Nanobody substitutions against a phage tail assembly chaperone

The target was the phage tail assembly chaperone protein (E, or 41 or 14) from Pseudomonadota.

Target sequence: MTMTIKLREPVQINGATVGVLHLRRPKVRDLEAIDKVAGETAKTVALIANLAEWTPDQVRELDAADFAAASKAVAEMLGNG

Starting nanobody, numbered sequentially along the chain: DVQLQASGGGSVQAGGSLRLSCVASQNISDYILKGWYRQVPGSQRERVALILSIAPVYAGSVEGRFTISRDNAKNSIYLQMNNLKPEDSAVYYCRAQGSRVYWGQGTQVTVSS

Backbone model:
């Protein structure tokens, strides 16, 4: 199941304008991959990047409100497990 | 492994406030998700409030009344509970999650009408 977030501020991804962020459900592997990433924000960027199949730099281009919405969606997916 | 110790529970009349604290034995910044859950005897533990970095999520029944926060320097997670209702009575557990999930031992909250 994928969570979908409509972006307030579309982002350029490989030359295309993207207005929607799709996040798959996190697996244990996704959480293990960020264990060694230093910093709460950097961990969050890396996790969202993995779930969206974006690069971390692309995630850093999100509007701050869109990043907060993505973070809340991830929290909801993790908090039910 | 992190150890979590919850405190701040107690008895209060409806409409009152309590502040729960959860102190971690290690840096809570290493755990991407922190939260509070509660349990009434005979029921499953239910989600109350979560925080991922600075982004909070609340159960609908507590939104507008409860505030989750964390202080990474103090390795602490907090739950400010305002306008308490008898249905908020439960044992409250803090939770920290990275690749594994860790629970505190719980603190009792009792709200009398």
């Amino acid at each position: 199941m994928t969570m979908t977030i409509k972006l307030r501020e579309p982002v350029q991804i490989n030359g295309a304008t993207v207005g929607v962020l799709h996040l798959r459900r996190p697996k244990v592997r996704d959480l293990e991959a960020i264990d060694k990433v230093a910093g709460e924000t950097a961990k969050t960027v890396a996790l969202i990047a993995n779930l969206a199949e974006w690069t971390p730099d692309q995630v850093r281009e999100l509007d701050a409100a869109d990043f907060a919405a993505a973070s809340k969606a991830v929290a909801e997916m993790l908090g039910n497990g | 492994d992190v150890q979590l110790q919850a405190s701040g529970g107690g008895s209060v009349q409806a409409g009152g406030s309590l502040r729960l604290s959860c102190v971690a034995s290690q840096n809570i910044s290493d755990y991407i998700l922190k939260g509070w859950y509660r349990q009434v005897p005979g029921s499953q533990r239910e989600r109350v409030a979560l925080i991922l970095s600075i982004a909070p999520v609340y159960a609908g029944s507590v939104e507008g009344r409860f505030t989750i926060s964390r202080d990474n320097a103090k390795n602490s997670i907090y739950l400010q509970m305002n306008n308490l209702k008898p249905e908020d009575s439960a044992v409250y557990y803090c939770r920290a999650q990275g690749s594994r999930v860790y629970w505190g031992q719980g603190t009792q909250v009792t709200v009398s009408s």

All structures and binding outcomes here were predicted by computer, and none was measured in the laboratory.

We began with L33V, in the nanobody's CDR1, which was predicted to weaken binding. Leu33 had packed against Ala75 and Leu78 on a target helix, whereas valine reached only Leu78. Valine is just as nonpolar but one carbon shorter, so reach seemed to matter here.

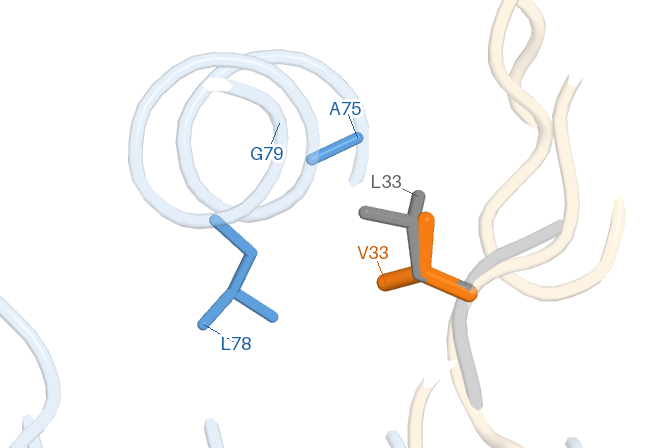
L33V beside target Ala75, Leu78 and Gly79, with the old side chain gray, the new one orange and target residues blue. The close-ups each come from a single predicted structure, whose polar contacts are dashed; the description keeps to bonds found in a majority of the models.

The next mutant combined I32F in CDR1 with L50F in CDR2, and the calculation strongly disfavored it. Ile32 had rested against the target's Ile34, Lys43 and Leu47, while Leu50 had grazed Ala75 and Gly79. The mutant could not be placed reliably on the target. The aromatic rings may have been too bulky, though neither could be blamed individually.

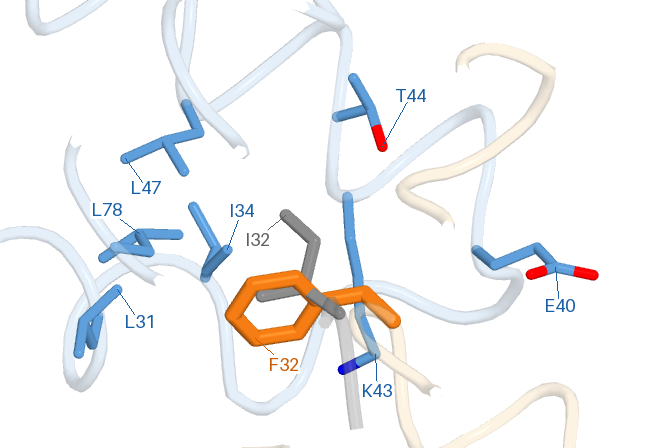
I32F with target residues including Ile34, Lys43 and Leu47.

I32S, together with S99A in CDR3, came out far behind in the prediction. Serine at 32 only brushed the surface that isoleucine had covered. Alanine at 99, lacking a hydroxyl, gave up the hydrogen bond to target Asp35 and loosened its hold on Leu31 and Glu32. Either loss could have outweighed the contacts that the binder's Ser53 gained with target Thr41 and Thr44.

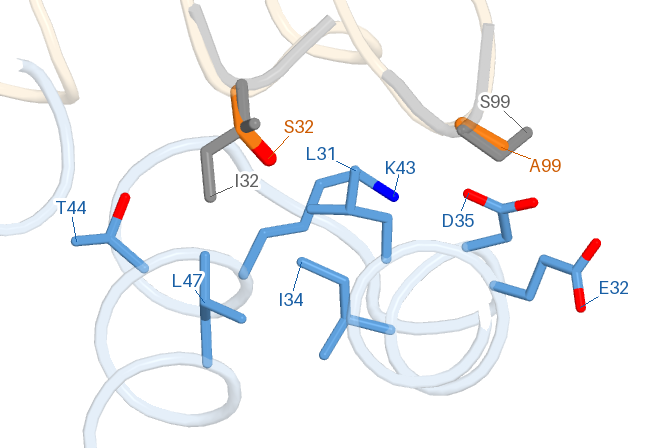
I32S and S99A with target residues including Leu31, Glu32, Ile34 and Asp35.

L33T was predicted to weaken binding greatly. Like valine, threonine kept target Leu78 and lost Ala75. Some packing appeared elsewhere, but the binder's Asn72 lost its hydrogen bond to target Glu40. Threonine is roughly valine's shape, so its larger penalty suggested a cost to putting a hydroxyl against this nonpolar patch.

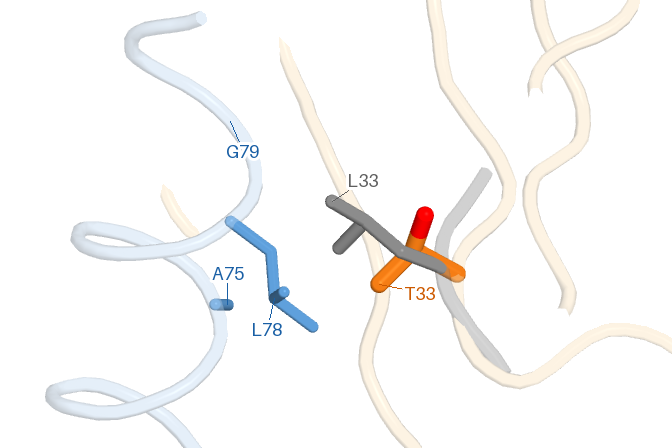
L33T beside target Ala75, Leu78 and Gly79.

A mutant carrying I32T, P56A and G98R was disfavored by the calculation. Arg98, in CDR3, formed a salt bridge with target Asp35, but neighboring Ser99 lost its hydrogen bond to that same residue and its packing on Leu31. Thr32 made only glancing contacts, and position 56 still skimmed target Lys72. The new charge pair apparently did not make up for the rest.

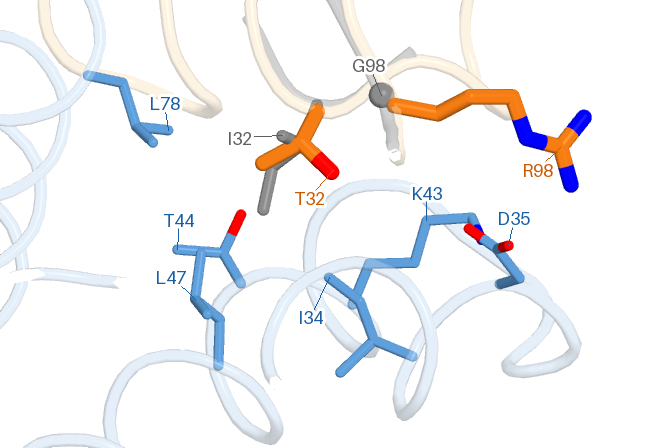
I32T and G98R with target residues including Ile34, Asp35 and Leu47.

S53G and P56L, both in CDR2, came out ahead in the prediction, and this mutant became the parent sequence, the basis for further substitutions. Neither position did much directly: Gly53 lightly touched target Thr44, and Leu56 grazed Lys72 as proline had. Between them, however, Ile54 now packed on target Phe67 and Ala68, and in CDR1 Ser29 met target Glu40. Adding a glycine and removing a proline both free the backbone, which may have let the loop settle differently.

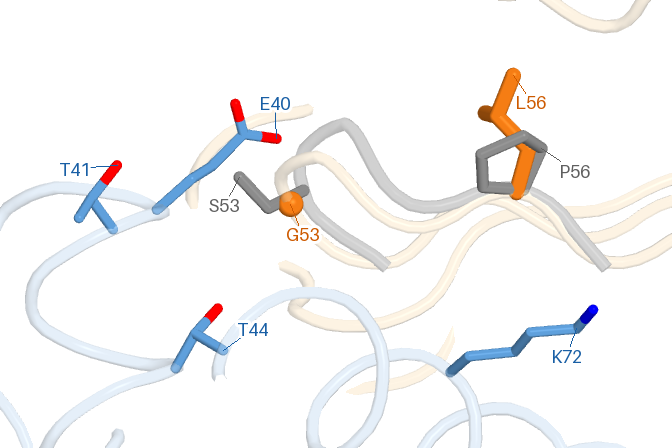
S53G and P56L with target Glu40, Thr41, Thr44 and Lys72.

I54G left predicted binding essentially unchanged, and the parent sequence stayed. Glycine abandoned the packing on target Phe67 and Ala68, while the binder's Leu50 moved against Gly79. Isoleucine's contacts therefore seemed dispensable, and probably were not the whole explanation for the previous gain.

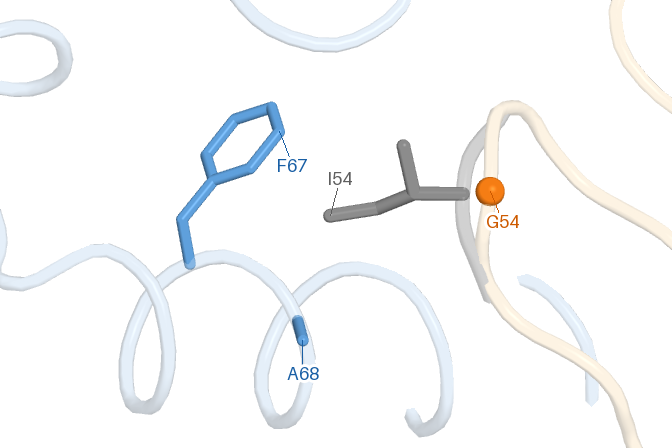
I54G beside target Phe67 and Ala68.

The calculation heavily disfavored the combination of D30Q, L56G and Q97F. In CDR3, Phe97 packed on target Leu31 and Leu78, which glutamine had hardly reached. Positions 30 and 56 remained marginal, near target Lys43 and Lys72 respectively, while the packing by the binder's Ser29 and Ile54 disappeared. A ring against two leucines looked attractive, but the mutant may have seated less well overall.

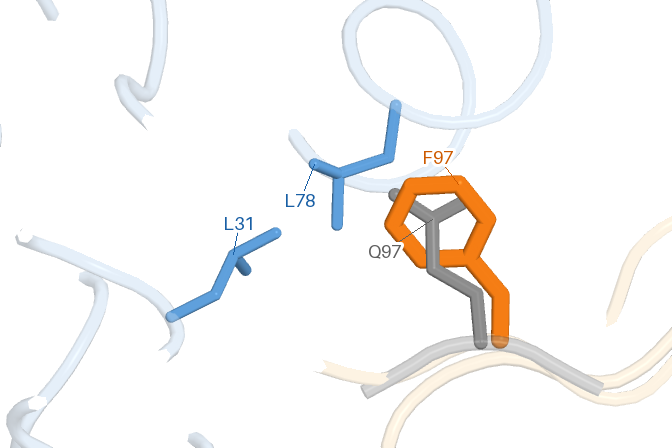
Q97F beside target Leu31 and Leu78.

Three CDR3 substitutions, R95K, G98D and R100G, were together predicted to strengthen binding, and all entered the parent sequence. Lys95 stayed at the fringe, near target Leu78 and Gly79, and position 100 had no lasting contact before or after. Asp98 packed against target Asp35, although two negative charges should repel. The binder's Ile32 also traded target Leu47 for Thr44. These contacts did not explain the gain.

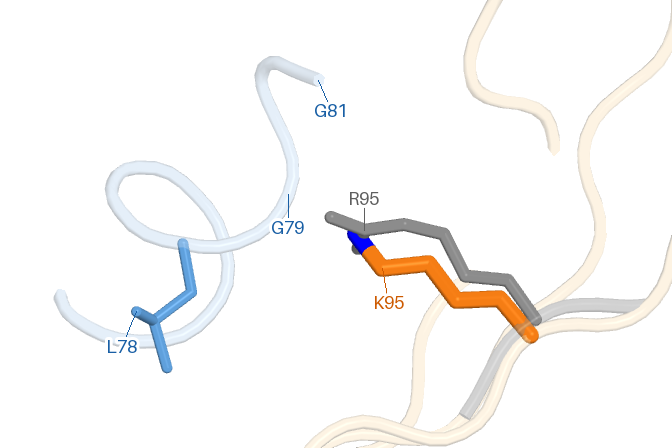
R95K beside target Leu78, Gly79 and Gly81.

With L52A, in CDR2, the design fell far behind in the prediction. Leu52 had bridged target Thr44 on one helix and Ser71, Val74 and Ala75 on another. Alanine retained only Ala75. Removing three carbons presumably left a gap between the helices, marking this leucine as a main anchor.

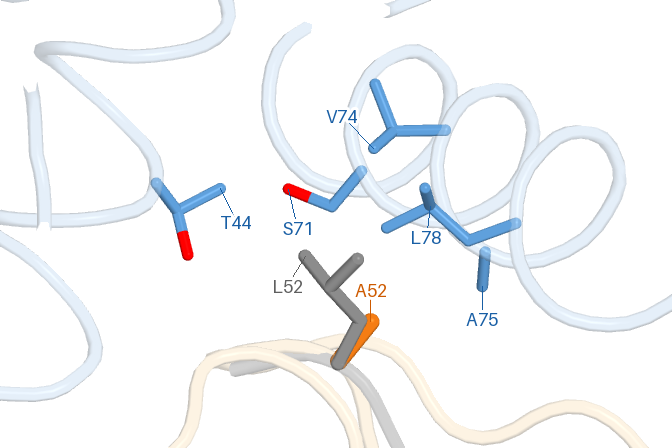
L52A with target Thr44, Ser71, Val74, Ala75 and Leu78.

G53S, K95R and D98G restored three starting residues and were predicted to weaken binding. Ser53 packed more closely on target Thr44, Arg95 remained peripheral, and Gly98 lost touch with target Asp35. Two hydrogen bonds went as well, from the binder's Asn72 to target Glu40 and from the Ser99 backbone to target Asp35. At least one of the replaced residues had evidently been helping, even with the like charges side by side.

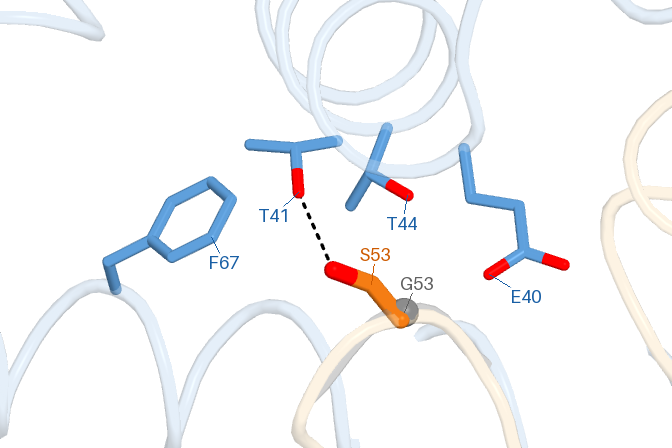
G53S with target Glu40, Thr41, Thr44 and Phe67.

G53P was strongly disfavored by the calculation. Proline pressed on target Glu40, Thr41 and Thr44, where glycine had made only a light touch. Meanwhile, in CDR1, Ser29 lost target Glu40, Ile32 lost Thr44 and Leu33 lost Leu78. The rigid ring may have acted as a wedge, gaining contact locally while displacing more valuable residues.

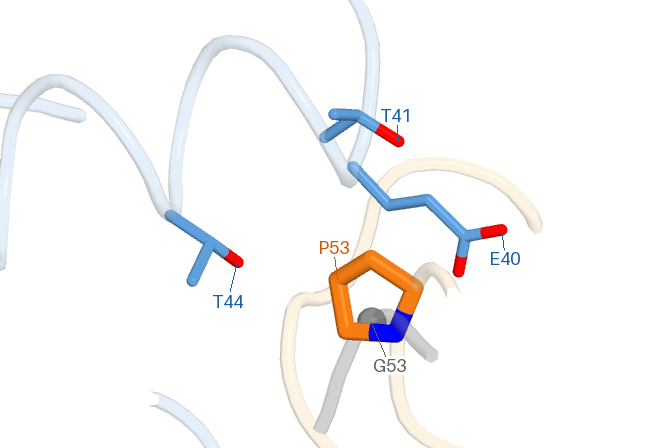
G53P beside target Glu40, Thr41 and Thr44.

I32L was predicted to weaken binding sharply. Leucine kept target Ile34 but exchanged Lys43 and Thr44 for Leu47 and Leu78. The binder's Ser29 and Asn72 also lost their contacts with target Glu40, and Asp98 its packing on Asp35. These side chains are isomers, so the site appeared to read shape, preferring isoleucine's branch close to the backbone.

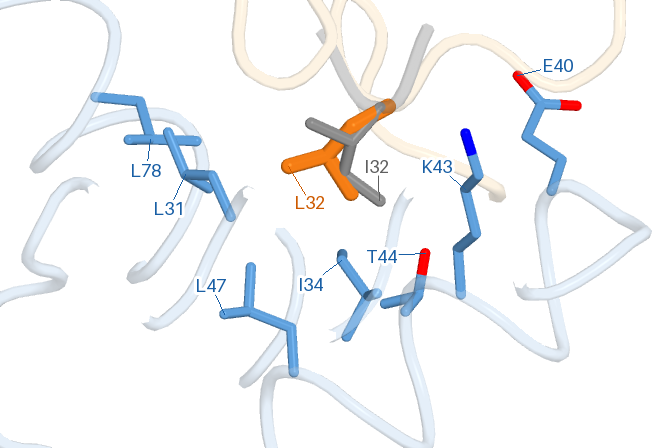
I32L with target residues including Ile34, Lys43, Thr44, Leu47 and Leu78.

I32L combined with L33I and A55L also came out far behind in the prediction. No dependable complex emerged, so there were no new contacts to interpret. Along with the two CDR1 residues, this mutant replaced Ala55, which had sat against target Ser71 and Lys72. Since I32L alone had been costly, the other substitutions could not be judged.

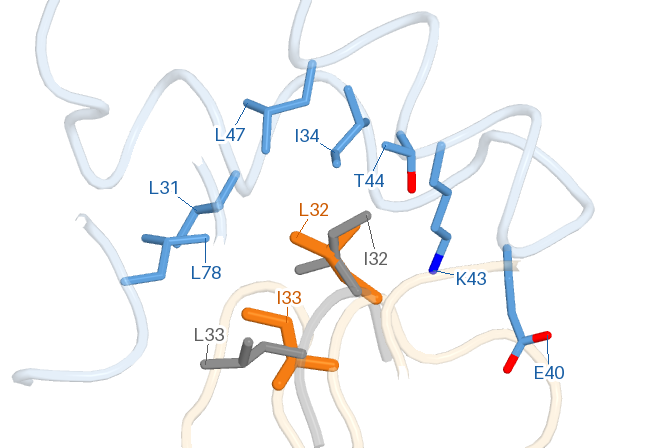
I32L and L33I with target residues including Ile34, Leu47 and Leu78.

I54V made no appreciable difference to the calculation and was not kept. Valine packed on target Phe67 and Ala68 just as isoleucine had. This agreed with the glycine result, since side-chain size seemed to count for little here.

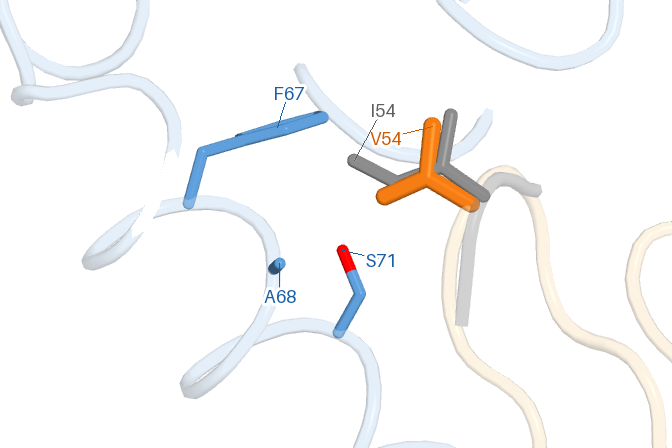
I54V beside target Phe67, Ala68 and Ser71.

I54P was favored by the calculation and joined the parent sequence. Proline kept target Phe67 and Ala68 and added Ser71. Elsewhere, the binder's Ile32 regained target Leu47 and framework Arg47 formed a hydrogen bond to Asn80, although Ser29 lost Glu40 and Leu52 lost Thr44. With glycine, valine and isoleucine about equivalent, proline's advantage plausibly came from holding the loop in a suitable shape.

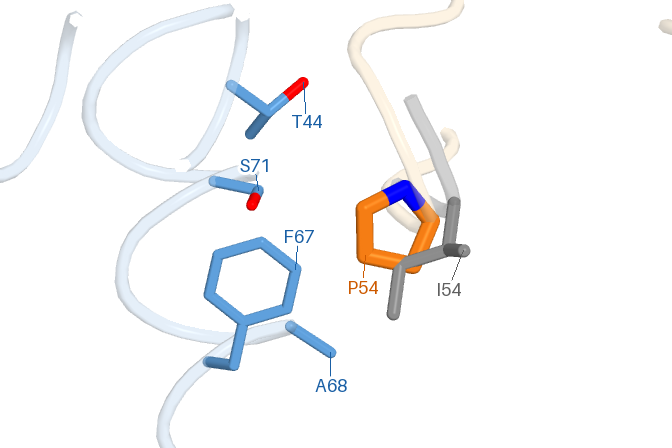
I54P with target Thr44, Phe67, Ala68 and Ser71.

Predicted binding held about level with D30Q, so Asp30 stayed. Both residues made a backbone hydrogen bond to target Lys43, an interaction that needs no particular side chain. This also suggested that D30Q had not driven the earlier loss alongside L56G and Q97F, although the parent sequence had since changed.

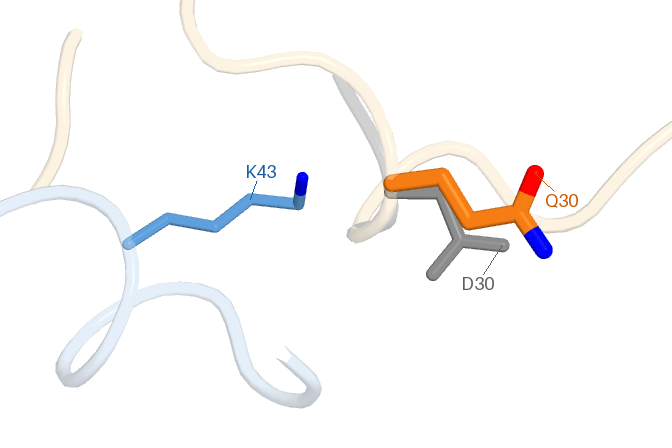
D30Q beside target Lys43.

L33Y, K34H and D98Q together were predicted to weaken binding substantially. Gln98 removed the like-charge pairing and hydrogen-bonded to target Asp35 and the Leu31 backbone. But Tyr33 shifted from target Ala75 toward Gly79, keeping Leu78, and His34, shorter than lysine and mostly uncharged, lost the salt bridge to Glu40. The binder's Ile32 also lost target Ile34, and Tyr37 its hydrogen bond to Gly79. Those losses probably outweighed the gains, though no single substitution could be held responsible.

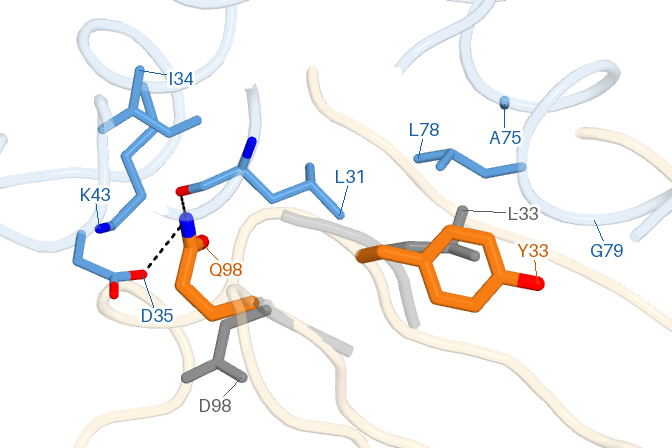
D98Q and L33Y with target residues including Leu31, Asp35, Ala75 and Leu78.

The best design overall carried S53G, I54P, P56L, R95K, G98D and R100G. It came out far ahead of the starting nanobody in the prediction, with a confidently modelled interface.

Final sequence: DVQLQASGGGSVQAGGSLRLSCVASQNISDYILKGWYRQVPGSQRERVALILGPALVYAGSVEGRFTISRDNAKNSIYLQMNNLKPEDSAVYYCKAQDSGVYWGQGTQVTVSS

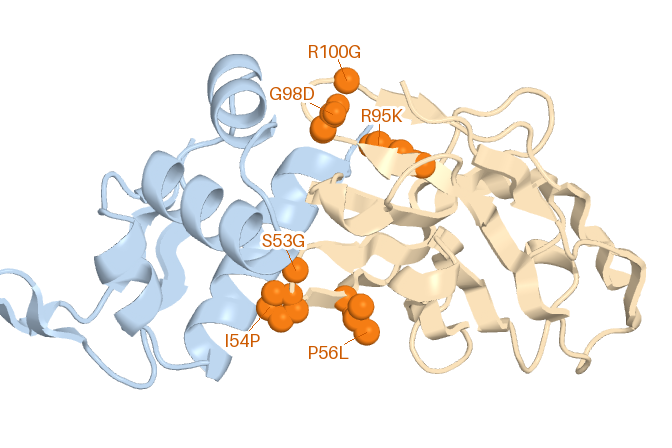
The final complex, with the target pale blue, the binder pale orange and side chains that differ from the start as orange spheres.

So what did this target want from a binder? Above all, the predictions favored three well-fitted aliphatic side chains: Ile32 against target Ile34, Lys43, Thr44 and Leu47; Leu33 against Ala75 and Leu78; and Leu52 against Ser71, Val74 and Ala75. Single substitutions that shortened 33 or 52, or moved the branch at 32, were all disfavored.

Around that core, the favored design paired positive Lys34 and Arg70 with target Glu40, and used Ser99 to hydrogen-bond to Asp35. Its framework Tyr37 and Arg47 bonded to the target's Gly79 backbone and Asn80, while Val57 packed on Lys72 and Glu76. None of these was tested alone, so their individual worth remained uncertain.

The predicted gains came from around the anchors. In CDR2, the calculation favored proline at 54 next to glycine at 53, with Leu56 nearby. In CDR3, it favored Lys95, Asp98 and Gly100 as a set, while position 30 accepted either aspartate or glutamine. The predictions argued against proline at 53, against reshaping the nonpolar anchors or making them polar, and against accepting a new salt bridge or aromatic contact without checking what the rest of the interface had given up.